# Antibody Fv design against Paenibacillus hemerythrin

Target, hemerythrin from Paenibacillus (possibly one domain), whose residues carry no prefix: MSMPCKSQANSEIAPEAELPKLLDRLKQDHAELLQVLMDLENQASQTEREADKNHAMVSLLHLRLWTLGFKEELNRHSEWEERELFPLLNICCQGHNTLSATPTLCDLEKDHELAMNYMDTFLRAVHALKSDSEAMPMKQAASYLTYACRILIKHLEQEEKLIYPLTEQVSTDTSYFSYD

Starting Fv, with heavy (H:) and light (L:) chains each numbered sequentially: VH: QVQLVQSGAEVKKPGASVKVSCKASGYYIGAYYIHWVRQAPGQGLEWMGTINPKDGKPNYAQKFQGRVSMTRDTSTSTVYMELSSLRYEDTAVYYCARDNTPALIRDTLEAPGYLDYWGQGTLVTVSS VL: QSVLTQPASVSGSPGQSITISCTGTSSDVGGDGAISWYQQHPGKAPKLMIYEDSFRPSGVSSRFSGSKSGNTASLTISGLQAEDEADYYCFSEISPNIFVFGGGTKLTVL

Folding the sequences together gives this model.
């Protein structure tokens, strides 16, 4: 289900001027986030298979730092989507019946929470490791990050499948403007 | 497969400028810093500068301040290094190289950088 | 001011272990620094061998190892082979987004 779109009479034409800037940011943010997610996933998978415990520990500590930085940026991006992008798209798109797809943009927020929980589980697992830890706890820690990254990659791809068609329809229907 | 492909060799006269291109493929260029490194004949590697691919902000080695310009075009996945007021001692092979630490992490956490993929090098010869 | 100092050359026989040093300041090499090492054969682009002092990228032989003690980083090559004959460079960030290479070390395999 899409987010509710409140239909009200409105004589102003403001969203059309802002949408190209918001779409440019979305495109850049997603391309960057997806690239970093693919790199994190690859490194976590390699660490999961690492036979040398000392190398695995160094890799996990490195991945912990990268995950902290990534979470901060992902949170900033998600907050921007919720406050700036999604309201504009819902206003424009719900009046046109533009999507046949399930899930809705609102449903995708649940997937975001799940992925963040797996990242937090990874961070806690690495924090609990000690210099004398066995190999299995290290492999388990790496697997949490691998799984979190795979969920987020699919989440961002699914979000793009919902958003880009909406933006194309809004651009095509410039003679029909839906405002809240 | 990450690949950096540079423009071809150039011959320039003293006082001229040269602009070397570095086209990236196999990844999103906006996620990683690109570094420029040169090597004069028989000499070691010399770091020239780096460019943040997202905002285009460069950082240059002191030696090249005022003579070097680094730019990028994310739509063509290409970065550029331009060196002006060329001298004979600027004769070198010029390399682009990718910093494997993602830019968002470099900017947020001051994480260390290292150069995992290199272009093939571009020979620039400065002669009369 | 910040200079990464390497010996100009080192040599060893096949099967031996050799160590190449990289000395700088505590900020460039020591506790705050992170050193990477590059191998360069004649006419080729450099290749990353070690990053973050001691980590090997995928595809780099376990004969290569890195370590750090005080303000000196070390690259160790065990079981020396003829193809290890090359130039070796250390690399560090000496201030935010400003980097430097060491002077380089020519390794000769006798």

All structures and binding effects described here are computed predictions, not measurements.

## Mutant 1

H:Y32S/H:L104K/H:I105L ranks far worse than the starting design, the initial running best. In that design, H:Y32 of CDR-H1 lies against Q35 and hydrogen-bonds to D39. In CDR-H3, H:L104 rests on E32, V36 and E73, and H:I105 meets W66.

The mutant has no reliable pose, so its contacts are unknown. Serine is probably too short to reach D39, and lysine, although complementary to the glutamates, brings a charge close to nonpolar V36.

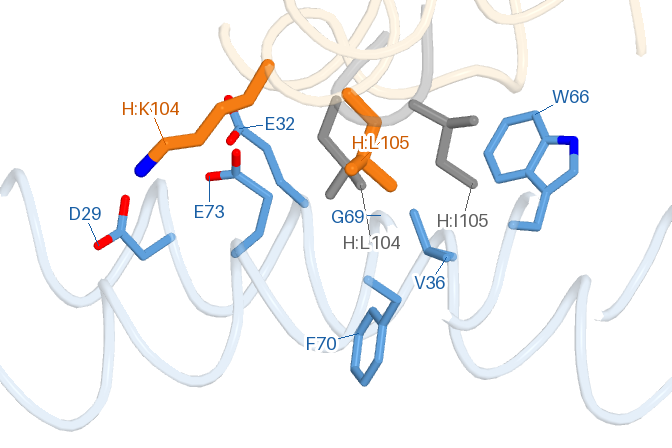
H:L104K and H:I105L near target E32, V36, W66 and E73, with old side chains gray, new ones orange and target residues blue. Each close-up shows one of several predicted models, with close polar atoms joined by dashes; the text counts only contacts that most of the models share.

## Mutant 2

With H:Y28L/H:P102D/H:L104I, predicted affinity decreases sharply. In the running best, H:Y28 of CDR-H1 covers A31 and E32 and makes a backbone hydrogen bond to Q35, while H:P102 of CDR-H3 sits against V36 and W66.

No trustworthy complex emerges. Aspartate would put a charge on a hydrophobic patch and remove proline's restraint on the loop. The other replacements stay nonpolar but change shape, and may also contribute.

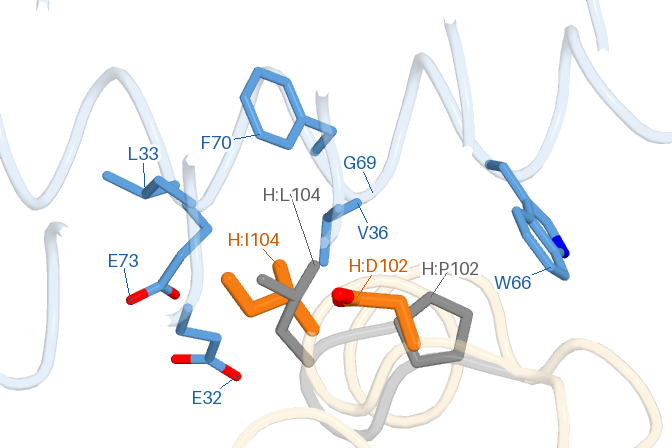
H:L104I and H:P102D, overlaid on the starting pose, near target E32, V36, W66 and E73.

## Mutant 3

H:Y28D/H:L104A/H:I105L ranks well below the running best, and its position on the target is uncertain. Aspartate at H:28 would replace a ring lying over E32 with a like charge. Alanine at H:104 would remove most of the side chain that spans E32, V36 and E73. Repulsion and lost packing are both plausible causes, and the effect of H:I105L cannot be separated from them.

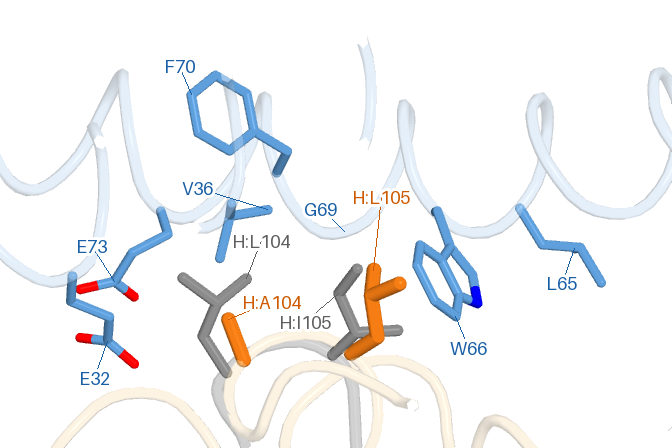
H:I105L and H:L104A, overlaid on the starting pose, near target E32, V36, W66 and E73.

## Mutant 4

H:Y27E/H:A31L/H:Y114I brings a large decrease in predicted affinity. Originally, H:A31 of CDR-H1 fits against Q35, its neighbor H:Y27 only grazes that residue, and H:Y114 of CDR-H3 brushes H62.

The mutant cannot be placed with confidence. Leucine may be too large for the space beside Q35, and the two tyrosines may support their loops more than their light target contacts suggest.

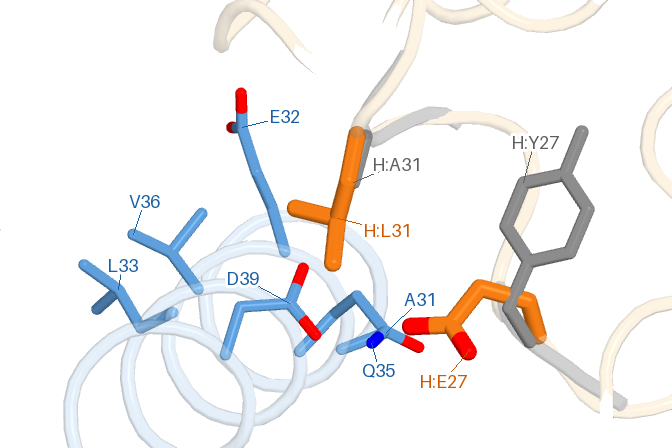
H:A31L and H:Y27E, overlaid on the starting pose, near target E32, Q35 and D39.

## Mutant 5

The CDR-H3 mutant H:P102T/H:I105A/H:Y114S ranks much worse, with no dependable binding geometry. H:P102 and H:I105 both contact W66 in the running best. A more polar threonine and a short alanine would probably cover its indole ring less well, while serine removes the aromatic ring near H62.

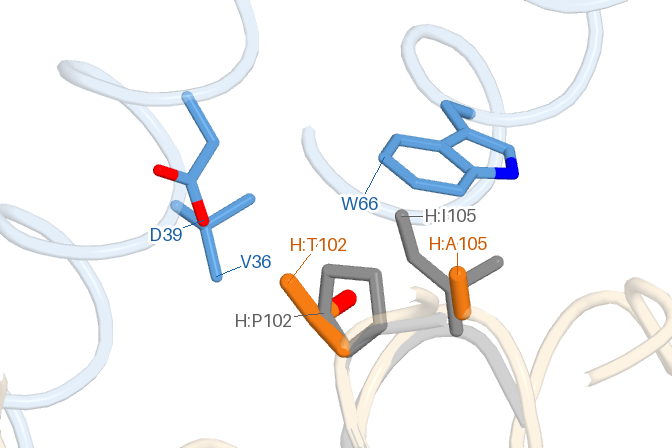
H:P102T and H:I105A, overlaid on the starting pose, near target V36, D39 and W66.

## Mutant 6

For H:Y27K/H:A31I/L:R56S, predicted affinity decreases steeply. H:Y27 and the CDR-L2 residue L:R56 make only marginal contact in the running best, with Q35 and H55 respectively. Of the replaced residues, H:A31 has the firmest contact, so crowding of Q35 by a branched isoleucine is a reasonable guess. The modelled complex is too uncertain to confirm it.

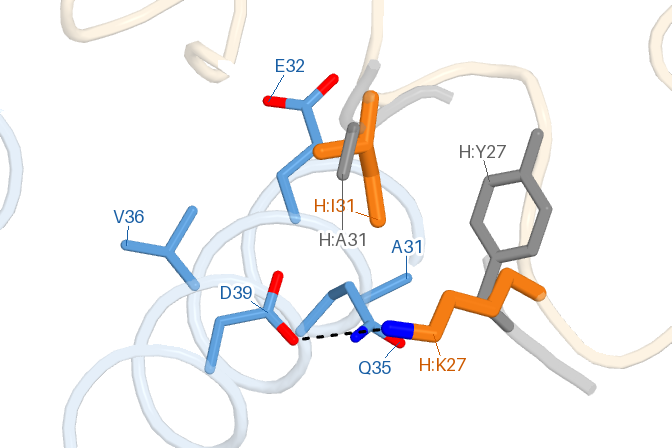
H:A31I and H:Y27K near target E32, Q35 and D39.

## Mutant 7

H:L104H/L:S54L/L:R56N ranks far below the running best and yields no credible pose. In CDR-L2, L:S54 has no persistent target contact to lose, and L:R56 has very little. Suspicion therefore falls on H:104, where a flat, polar imidazole may fit V36 less well than leucine, although a change in the light-chain loop remains possible.

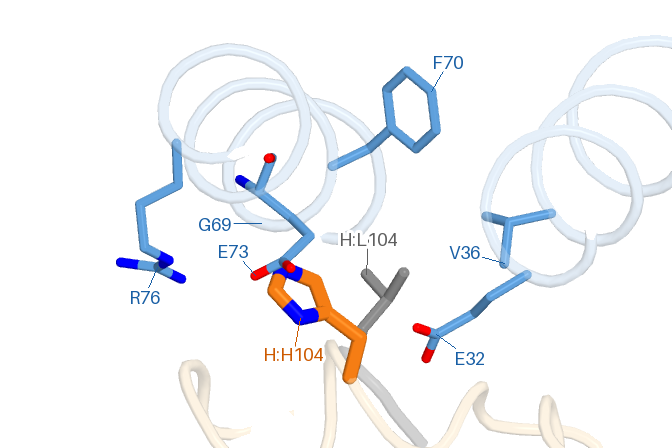
H:L104H, overlaid on the starting pose, near target E32, V36, F70 and E73.

## Mutant 8

H:Y28F/H:L104V/L:E52M ranks worse. H:F28 preserves the contacts with A31 and E32 and the backbone bond to Q35, so these do not need the tyrosine hydroxyl. The shorter H:V104 retains E73 but loses E32 and V36. In CDR-L2, L:M52 lies against H62 but gives up the hydrogen bond made by glutamate.

H:L109 gains a contact with L68, which apparently does not make up for the lost packing and hydrogen bond.

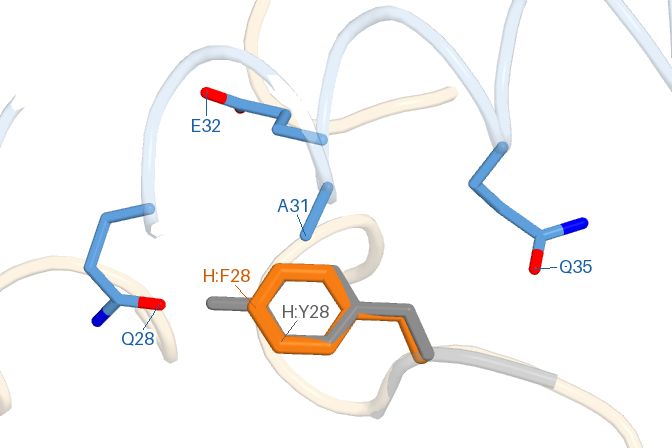
H:Y28F near target Q28, A31, E32 and Q35.

## Mutant 9

Predicted affinity decreases greatly with H:Y27L/H:A31I/H:Y32K, and the pose is unresolved. All three positions face Q35 in the running best. Lysine could in principle pair with D39, but it lacks the ring that H:Y32 lays against Q35. This is also another poorly ranked mutant with a larger residue at H:31, consistent with limited room there.

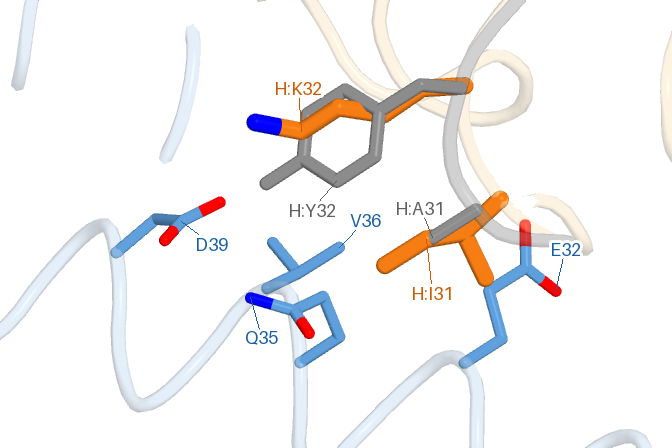
H:Y32K and H:A31I, overlaid on the starting pose, near target Q35, V36 and D39.

## Mutant 10

H:I105L/H:D107R/H:A111V ranks better and becomes the running best. H:L105 keeps W66 and extends to G69, where the absence of a side chain lets a partner approach the helix closely. H:D107 and H:A111 had no lasting target contacts; now H:R107 forms a salt bridge with E32 and H:V111 meets L65.

Reversing the charge near acidic residues and adding nonpolar contact both make chemical sense, though their shares of the gain are unknown. H:I105L also appears in mutants 1 and 3, which suggests that the accompanying replacements cause those losses.

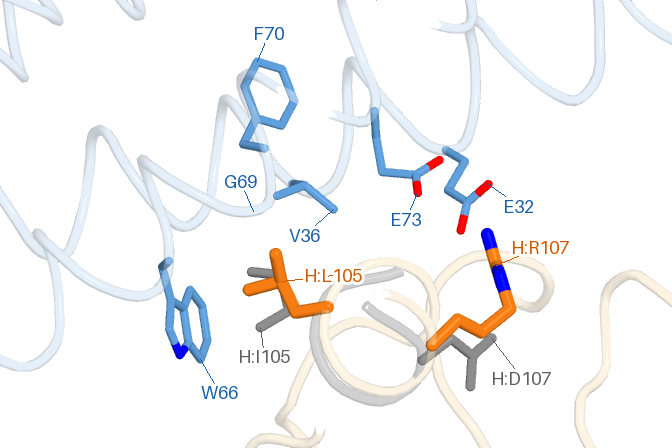
H:I105L and H:D107R near target E32, W66, G69 and E73.

## Mutant 11

H:Y28M/H:L105I/H:T108N ranks about level with the running best, which stays in place. H:M28 keeps A31 and the backbone bond to Q35, exchanging side-chain contact with E32 for Q35. H:I105 touches F70 as well as W66 and G69. H:N108 retains threonine's contact with E72 and hydrogen bond to E73, and adds contact with G69 and a hydrogen bond to R76.

Elsewhere, H:L104 reaches L33 and F70, and H:L109 reaches L68. The added contacts bring no net predicted benefit, and the structure does not show why.

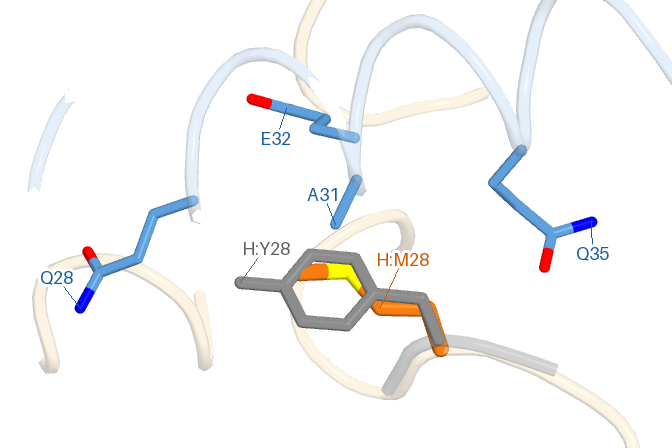
H:Y28M near target Q28, A31, E32 and Q35.

## Mutant 12

H:T101V/H:L105H/H:V111F causes a large decrease in predicted affinity. H:V101 loses threonine's faint contact with W66. H:H105 stays against W66 and G69 and hydrogen-bonds to the L65 backbone, while H:F111 covers both L65 and W66.

The pose shifts, however. H:R107 loses its salt bridge with E32, H:L109 leaves L65, and H:Y32 moves its packing from Q35 to D39. New contacts from H:Y28 to Q35 and from H:K54 to E32 seem not to compensate. The two new rings may need more room than this helix allows, displacing the rest of the Fv.

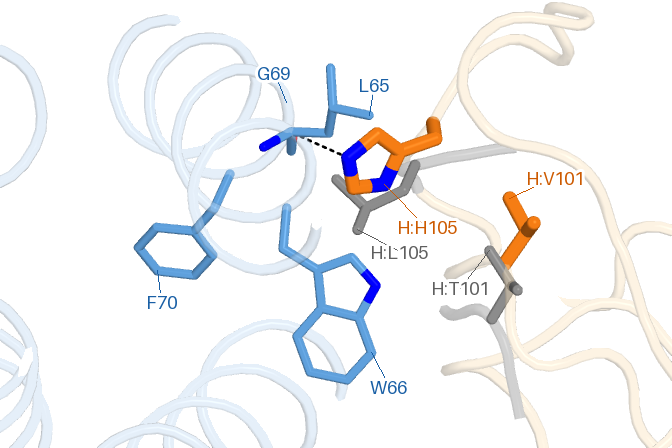
H:L105H and H:T101V near target L65, W66, G69 and F70.

## Mutant 13

H:Y27T/H:T101E/H:R107K ranks worse than the running best. H:T27 grazes Q35 much as tyrosine does, and H:E101 makes no stable contact. H:K107 keeps the positive charge but loses the salt bridge with E32, and H:L104 comes away from V36.

Arginine's longer reach and broad guanidinium group may suit this position better than lysine. The new negative charge at H:101 could also be a cost against an acidic surface.

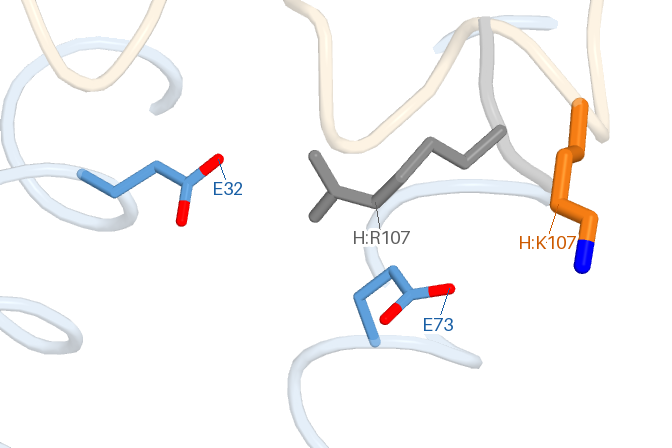
H:R107K near target E32 and E73.

## Mutant 14

With H:P102S/H:R107G/L:R56F, predicted affinity decreases substantially. H:S102 only skims V36 and W66, which proline contacts firmly, and H:G107 has no side chain to pair with E32. H:L104 loses both E32 and V36. In CDR-H2, H:K54 loses its salt bridge with D29 while gaining packing against E32.

L:F56 makes fuller contact with H55 than arginine does, but this peripheral gain appears small beside the losses. Removing a proline and introducing a glycine probably loosens CDR-H3.

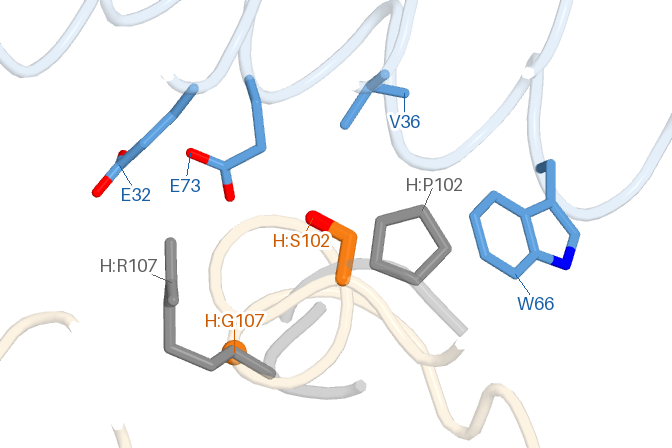
H:P102S and H:R107G near target E32, V36, W66 and E73.

## Mutant 15

H:T101I/H:D116L/L:A34T ranks better and becomes the running best. None of the new side chains, in CDR-H3 or at L:34 in CDR-L1, holds a target contact, and the slight contact between H:101 and W66 disappears.

The changes occur elsewhere. H:L104 gains F70 and loses V36, the framework residue L:Y51 meets H62, and H:Y32 no longer lies against Q35. H:R107 leaves E32 and pairs with E73. The replacements may act indirectly through loop shape, but the contacts do not clearly explain the gain.

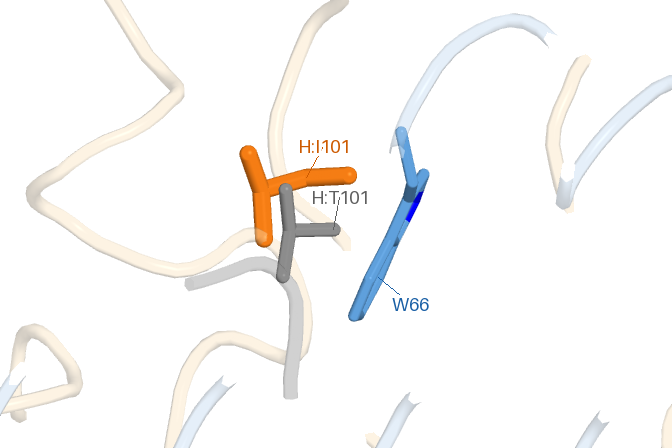
H:T101I near target W66.

## Best design

Mutant 15 is the overall best and ranks better than the start, with a confidently predicted interface. It carries H:I105L/H:D107R/H:A111V from mutant 10 together with H:T101I/H:D116L/L:A34T.

Final sequence: VH: QVQLVQSGAEVKKPGASVKVSCKASGYYIGAYYIHWVRQAPGQGLEWMGTINPKDGKPNYAQKFQGRVSMTRDTSTSTVYMELSSLRYEDTAVYYCARDNIPALLRRTLEVPGYLLYWGQGTLVTVSS VL: QSVLTQPASVSGSPGQSITISCTGTSSDVGGDGTISWYQQHPGKAPKLMIYEDSFRPSGVSSRFSGSKSGNTASLTISGLQAEDEADYYCFSEISPNIFVFGGGTKLTVL

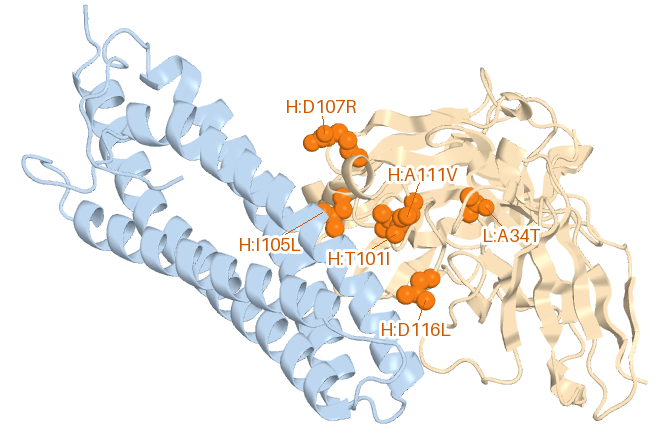
The final complex, with the target pale blue, the binder pale orange and side chains that differ from the start as orange spheres.

## What the predictions favor

The site is helical, with a hydrophobic patch bordered by acidic residues. Because every mutant combines replacements, the preferences at individual positions are inferences.

On the patch, the predictions favor medium-sized nonpolar side chains from CDR-H3: H:P102 against V36 and W66, leucine or isoleucine at H:105 against W66, G69 and F70, and H:L109 against L65 and W66. H:L104 spans E32, F70 and E73 and makes a backbone hydrogen bond to E32; every mutant that replaces it ranks worse.

The acidic border favors positive and hydrogen-bonding partners. H:K54 pairs with D29 and E32, and H:R107 with E32 or E73, although in the best design it also sits near the like charge of R76. Threonine or asparagine at H:108 fits beside E72.

In CDR-H1, the favored arrangement has H:Y28 over A31 and E32 with its backbone bonded to Q35, a small H:A31 against Q35, and H:Y32 hydrogen-bonded to D39. Methionine also appears tolerable at H:28. The light chain surrounds H62 with L:Y51, the hydrogen-bonding L:E52 and L:F55, which also covers V58.

The predictions disfavor larger side chains at H:31, polar ones at H:102, shortening H:104 or H:107, new negative charges near the acidic border, and introducing rings at H:105 and H:111 together. Extra contacts alone do not ensure a better ranking, especially when the central CDR-H3 contacts are disturbed.